Fitting a nanobody to the toxin RelE

This site on the clostridial toxin RelE poses a mixed chemical problem. A strand offers backbone hydrogen bonds, while the helices beside it mingle greasy side chains with charged ones, and a binder has to suit them all at once.

The target sequence is: MRWTVKWFPEAVDNLENLDKSERKKVLKAALKLETDPLRYGKPLGEKLGLDLVGLRKINIQRYRLIYLPKEETVFVAVVAVGKREGLRVYKTAAKRIAEYRELTNNELKKLAGLLK

The starting nanobody is: QVQLVESGGGLVQAGGSLRLSCAASGLTDRDYMMAWFRRAPGKEREFVAAIGPKGRITYYADSVKGRFTISRDHAKNTVSLQMNSLRPEDTAVYYCAAAEFWISRGSLRDKEFDYWGQGTRVTVSA

Predicted complex (target, then binder):
């Protein structure tokens, strides 16, 4: 089963701001999301004290790739890429998800029901 | 409103080269992922090449890798496809496409792209 993987614009900005070698490592890890995003990454738990239910991560050295799989539509959204510096990348991901849930119906249609 | 207009198609002999261009308008408020697709006679539209919003990430179909080069010029809002070592199998109508969200390599299908040009015909004679 192959999953459709799309990236939030902010996550693409994160990716394109990395140097070339780091960007390649992140993209290589993101290939796993196309085949089995529920097995390769790790779920983000309630122990982080944030609304991260449904979000998962892949560790790439000092970087984290935060993503949301939607089994119903066989869809993955990449929400954030960032260095692990305390909870910063996770707080960023939680904020982006919350903001996208507040978008209008037109913007939600473009995300194919990604967040709701 | 987003509009994409392709140019540069024509007739060329096998082994020759062509450069396709896509002029984009209505994209000035953000950087879009841009791609080329093609439709050969009697076949489905297929992915050819894609380029990321800032031009740092490119993808190619295996059938064109090493022969085709995608590039973009943000100042002119254009995307180009340099096609070298052309073969009769490259004969198709070539379409420029744009997507608001970045699409990962394995997900590069025509249904994932939001905006399309009308196409430019490339004919490669034996």
């Amino acid at each position: 089963m192959r999953w459709t993987v799309k990236w939030f614009p902010e996550a693409v900005d994160n990716l394109e701001n990395l140097d070339k070698s780091e960007r390649k490592k992140v993209l290589k890890a993101a290939l796993k999301l196309e085949t089995d995003p529920l097995r390769y990454g790790k779920p983000l738990g309630e122990k982080l004290g944030l609304d991260l239910v449904g979000l998962r991560k892949i560790n790439i050295q000092r970087y984290r790739l935060i993503y949301l799989p939607k089994e119903e539509t066989v869809f993955v959204a990449v929400v954030a890429v960032g260095k692990r510096e305390g909870l910063r990348v996770y707080k960023t991901a939680a904020k982006r998800i919350a903001e996208y849930r507040e978008l209008t119906n037109n913007e939600l249609k473009k995300l194919a029901g990604l967040l709701k | 409103q987003v509009q994409l207009v392709e140019s540069g198609g024509g007739l060329v002999q096998a082994g020759g080269s062509l450069r396709l261009s896509c002029a984009a308008s209505g994209l000035t408020d953000r950087d879009y992922m841009m791609a080329w697709f093609r439709r050969a006679p009697g076949k489905e539209r297929e992915f050819v090449a894609a380029i990321g919003p800032k031009g740092r990430i490119t993808y190619y179909a295996d059938s064109v890798k090493g022969r085709f080069t995608i590039s973009r010029d943000h100042a002119k809002n254009t995307v180009s496809l340099q096609m070298n070592s052309l073969r009769p199998e490259d004969t198709a109508v070539y379409y420029c496409a744009a997507a608001e969200f970045w699409i990962s390599r394995g997900s590069l299908r025509d249904k994932e792209f939001d905006y399309w040009g009308q196409g430019t015909r490339v004919t490669v004679s034996a």

Numbering runs sequentially along each chain, not by an antibody scheme. All structures and outcomes come from comparing computed models, not from measurements. Every substitution is in the nanobody, and each mutant builds on the best design so far.

Q: In CDR3, S107 rests against target T4 and hydrogen-bonds to the backbone of target V5. How would S107→R fare?

A: Likely worse than the start. No reliable pose emerges, perhaps because arginine cannot reproduce serine's short-range bond.

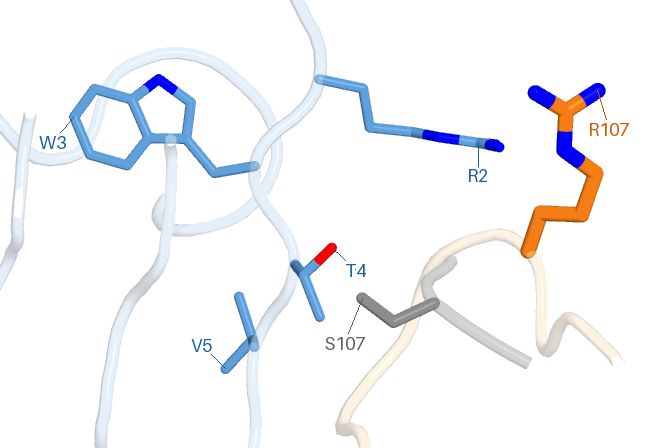
S107→R overlaid on the earlier pose, with the old side chain gray, the new one orange and target R2, W3, T4 and V5 blue. The close-ups each come from a single predicted structure, whose polar contacts are dashed; the text counts only contacts that most of the models share.

Q: CDR1's R30 grazes target P9, and the backbone of CDR3's G106 hydrogen-bonds to target R2 and E34. Do R30→I and G106→L together enhance binding?

A: No, predicted binding is diminished. The placement becomes uncertain, and neither substitution can be blamed alone.

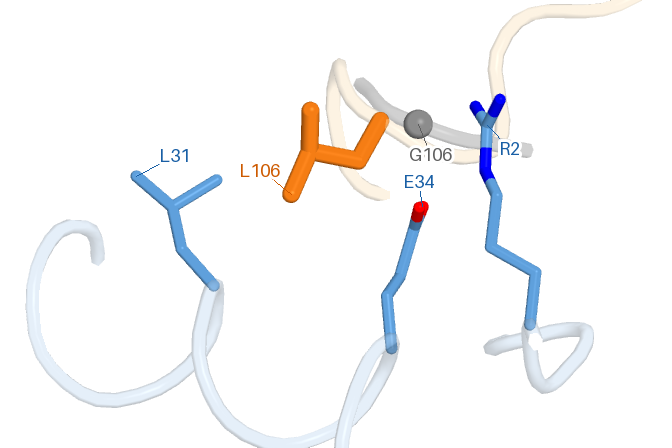
G106→L beside target R2, L31 and E34.

Q: CDR2's G52 lies just within reach of target E16. Would skipping G52→N mean missing a better binder?

A: No, binding is expected to decline. Asparagine may crowd this spot, though there is no dependable pose to confirm that.

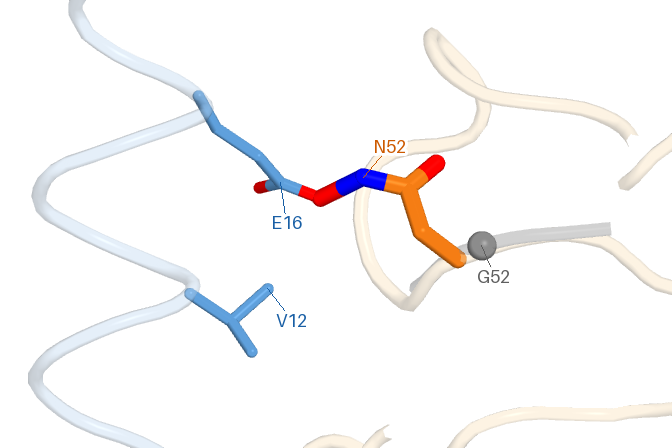
G52→N near target V12 and E16.

Q: Suppose G106→D replaces the glycine bonded to target R2 and E34. Is this a poorer binder?

A: Yes, a poorer one in the prediction, with no settled pose. Aspartate could be repelled by E34, or the loop may need glycine's flexibility.

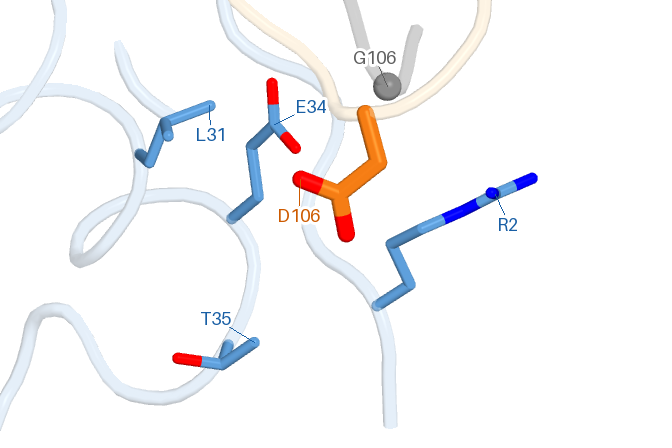
G106→D overlaid on the earlier pose, with target R2, L31, E34 and T35.

Q: CDR3's W102 pairs backbones with target W7 and leans on target W7 and V12. How would W102→F fare?

A: Likely far better, and it is carried forward. Phenylalanine keeps those contacts, so its smaller ring may simply fit more comfortably. Elsewhere, binder R30 settles against target P9 and binder K54 bonds to target N17, while binder F101 leaves target Y100.

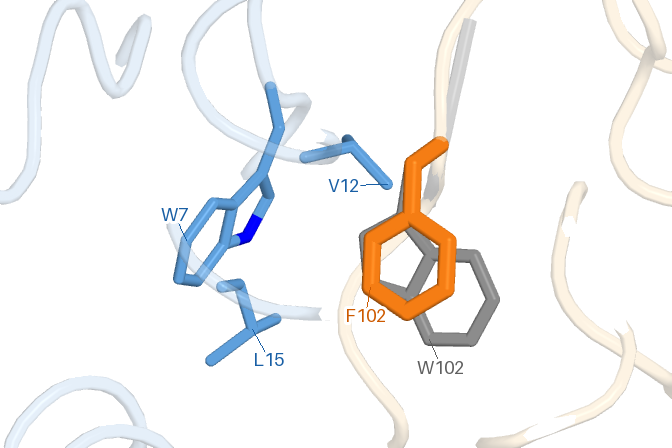
W102→F with target W7, V12 and L15.

Q: Next door, F101 nestles among target K6, P9, L108, K110 and L111. Does F101→S enhance binding?

A: No, predicted binding is greatly diminished, and the pose is unreliable. Serine is probably too small and polar to cover this largely nonpolar patch.

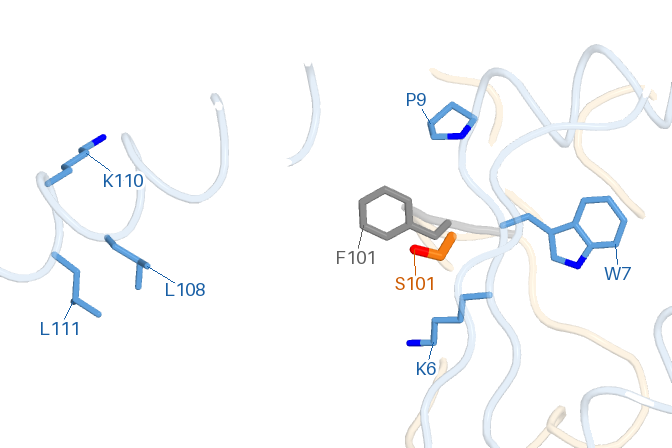
F101→S with target K6, P9, L108, K110 and L111.

Q: CDR2's P53 sits against target V12. Would dropping P53→R from the panel cost us a better binder?

A: No, modelled binding declines. Arginine forms a salt bridge with target D13, and binder Y32 now meets target P9 and V12. These gains apparently cannot replace proline's packing or rigidity.

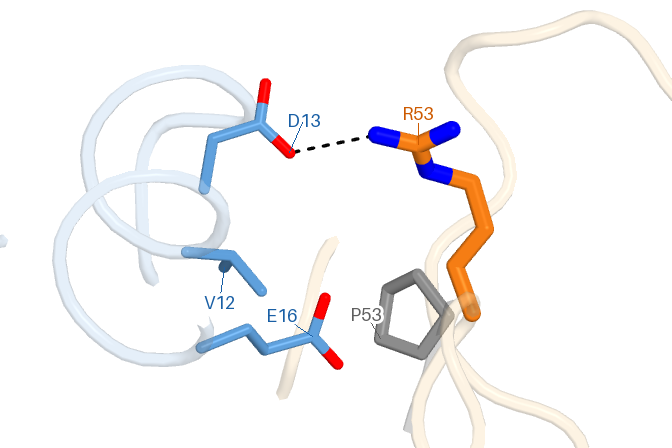
P53→R near target V12, D13 and E16.

Q: CDR3's E112 lies against target K6 and forms a salt bridge with it. Would E112→K make a poorer binder?

A: Yes, a far poorer one is predicted, with no convincing placement. Reversing the charge presumably turns attraction into repulsion.

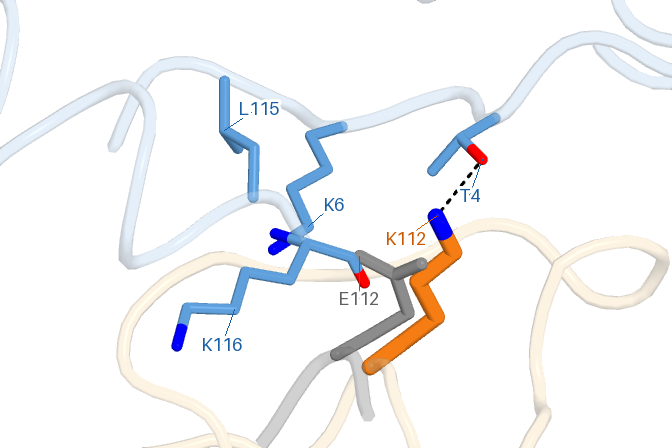
E112→K with target T4, K6, L115 and K116.

Q: CDR3's E100 only brushes target E107 and K110. How would E100→R compare with the best design so far?

A: Likely better, so it joins W102→F. The arginine makes no lasting target contact in this model, though binder R56 gains packing against target E16. The contacts do not clearly explain the improvement.

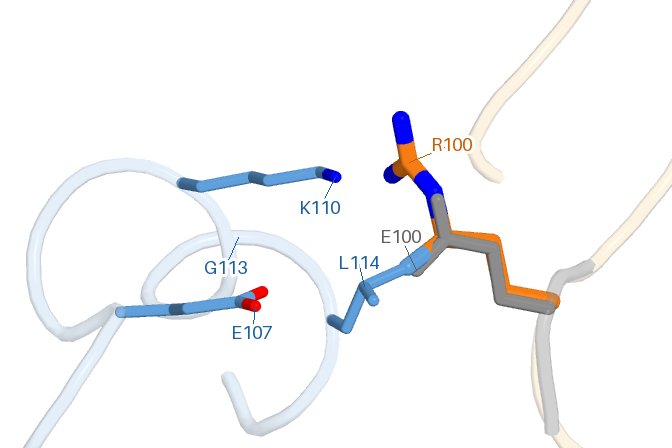
E100→R near target E107, K110, G113 and L114.

Q: G106 still holds target R2 and E34 through its backbone. Is binding enhanced in the G106→W mutant?

A: No, it is expected to fall sharply, and no trustworthy pose emerges. Together with the aspartate result, this suggests a turn with little tolerance for side chains.

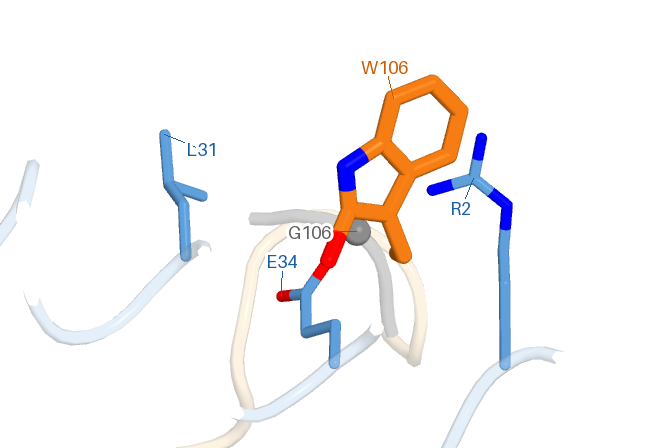
G106→W beside target R2, L31 and E34.

Q: CDR3's R109 hydrogen-bonds to target T4 and sits near the like charge of target R2. Would omitting R109→S mean missing a better binder?

A: No, computed binding declines. Serine has no stable target contact, and binder S104, G106 and S107 lose contacts with target V5, R2 and T4, respectively. Binder S104 gains packing on target W7, and binder R105 moves against target R2. The long R109 may help position the loop.

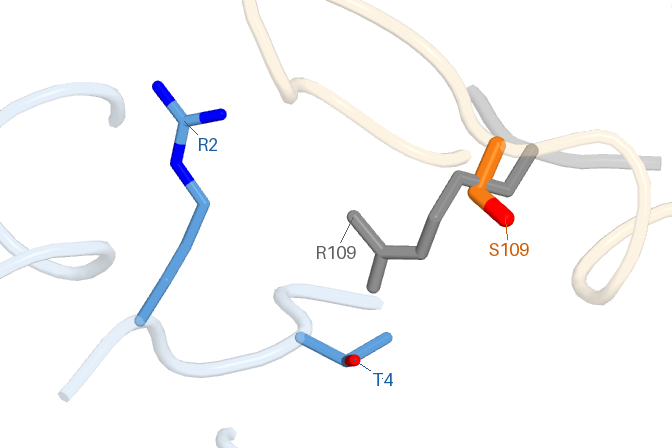
R109→S with target R2 and T4.

Q: Suppose F102→V removes the ring lying against target W7 and V12. Does the binder become poorer?

A: Yes, much poorer by prediction, and its placement is uncertain. Valine is probably too short to span that surface.

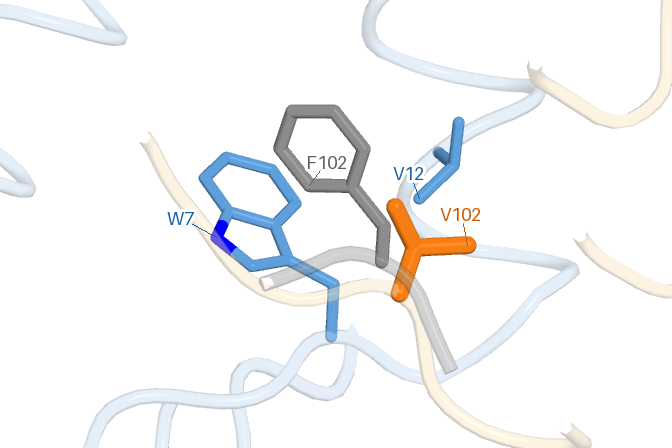
F102→V with target W7 and V12.

Q: CDR2's I57 touches target L15, E16, R23 and L27, while binder F101 now touches target K6, P9 and L114. How would I57→H with F101→E fare?

A: Likely far worse, without a credible pose. Both put polar groups where nonpolar ones packed, a plausible cost, but their effects cannot be separated.

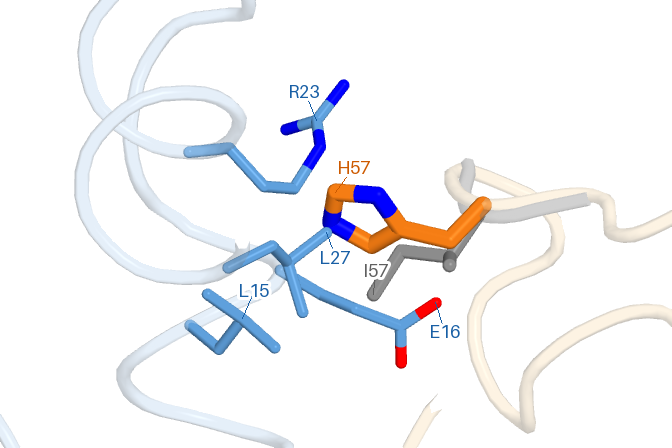
I57→H overlaid on the earlier pose, with target L15, E16, R23 and L27.

Q: G52 skims target E16, and CDR3's I103 rests on target K6. Do G52→S and I103→L together enhance binding?

A: Yes, predicted binding is enhanced, and both are kept. Serine hydrogen-bonds to E16 and leucine retains the K6 contact, while binder I57 and E112 stop packing against E16 and K6, respectively. Serine may fit where the larger asparagine did not, but the credit belongs to the pair.

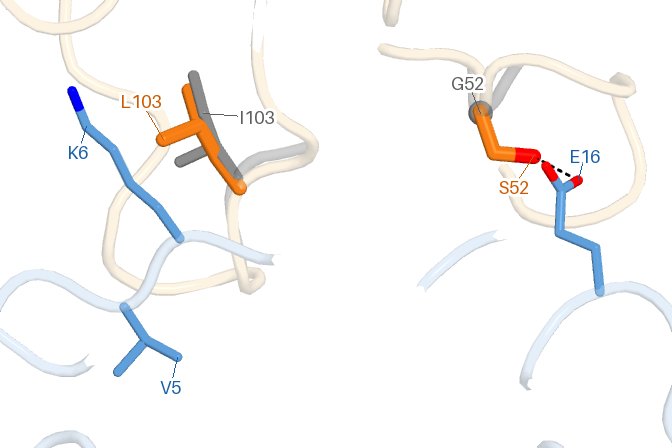
G52→S and I103→L with target V5, K6 and E16.

Q: CDR2's R56 hydrogen-bonds to target E16 and N17 and lies along target E16 and R23. Would passing over R56→V mean missing a better binder?

A: No, it is predicted to bind about the same, so arginine stays. Valine preserves the packing and the bond from its own backbone to E16, suggesting that arginine's side-chain bonds add little.

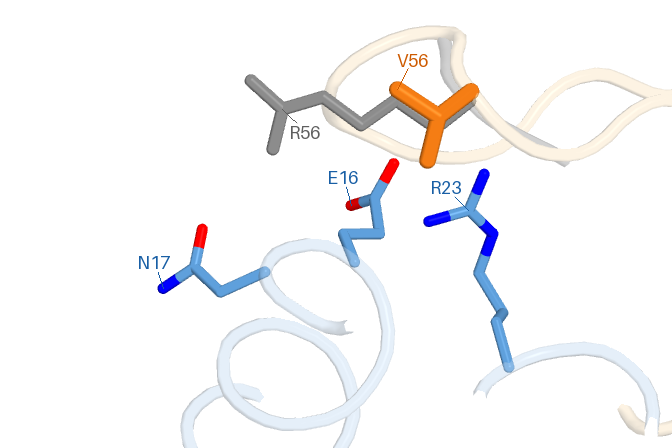
R56→V near target E16, N17 and R23.

Q: F102 pairs backbones with target W7 and covers target W7 and V12. With F102→I, would the binder be poorer?

A: Yes, poorer in the model. Isoleucine only grazes target V5 and K6, and binder F101 takes over the W7 pairing. Among other shifts, binder S104 loses its backbone bond to V5 and binder L103 leaves K6. Without the ring, the loop seems to slip along the strand.

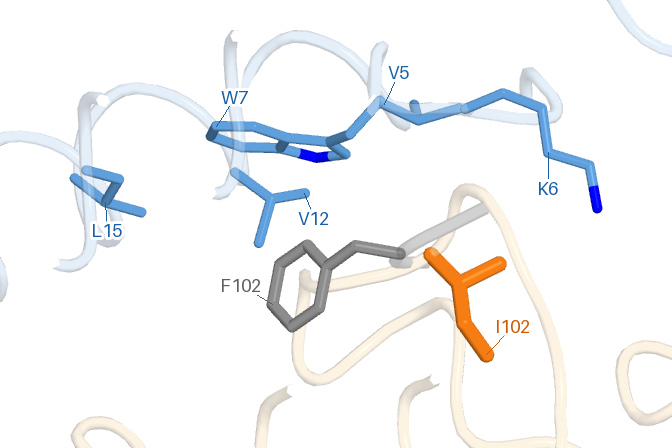
F102→I with target V5, K6, W7, V12 and L15.

Q: CDR2's G55 hydrogen-bonds through its backbone to target E16. How would G55→Y fare against the best design so far?

A: Likely worse. The bond survives, but binder R56 approaches the like charge of target R23, and binder R30 loses its packing on target P9. Replacing glycine may distort the turn.

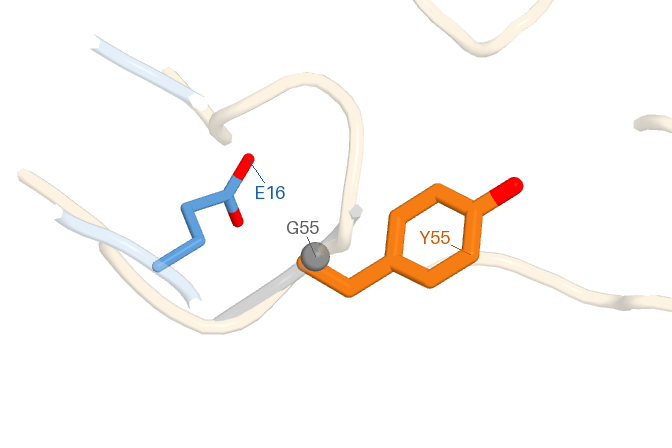
G55→Y beside target E16.

The best design overall carries G52→S, E100→R, W102→F and I103→L. Its interface is confidently modelled, and it is predicted to bind far better than the start.

Its sequence is: QVQLVESGGGLVQAGGSLRLSCAASGLTDRDYMMAWFRRAPGKEREFVAAISPKGRITYYADSVKGRFTISRDHAKNTVSLQMNSLRPEDTAVYYCAAARFFLSRGSLRDKEFDYWGQGTRVTVSA

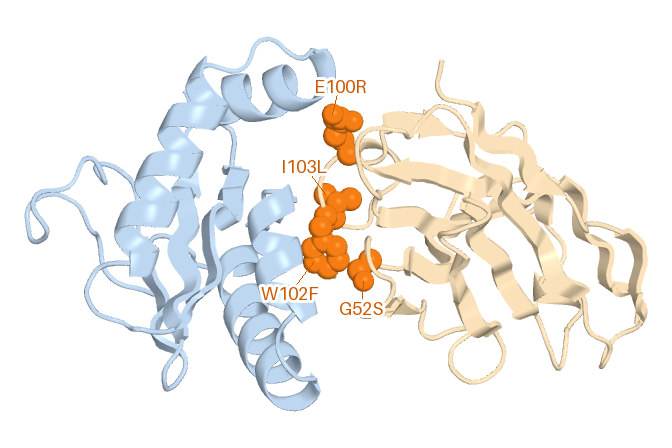
The final complex, with the target pale blue, the binder pale orange and the side chains that differ from the start as orange spheres.

So what does RelE want from a binder? The predictions favor a CDR3 whose positions 102 and 104 pair backbones with target W7 and V5. They favor phenylalanine at binder positions 101 and 102, with 102 preferring it to tryptophan, valine and isoleucine. In support, the binder's G106 suits the turn, S107 and R109 hydrogen-bond to the strand, and acidic E112 answers target K6. Arginine is preferred to glutamate at binder position 100, and rests against target E107 in the final model.

In CDR2, the predictions favor proline at 53, glycine at 55 and perhaps a nonpolar residue at 57, while 56 accepts arginine or valine. Serine at 52 and leucine at 103 are supported only as a pair. The changes to avoid in the binder are adding bulk at 55 or 106, losing the ring at 101 or 102, reversing the charge at 112, and swapping long and short hydrogen-bonding side chains at 107 or 109.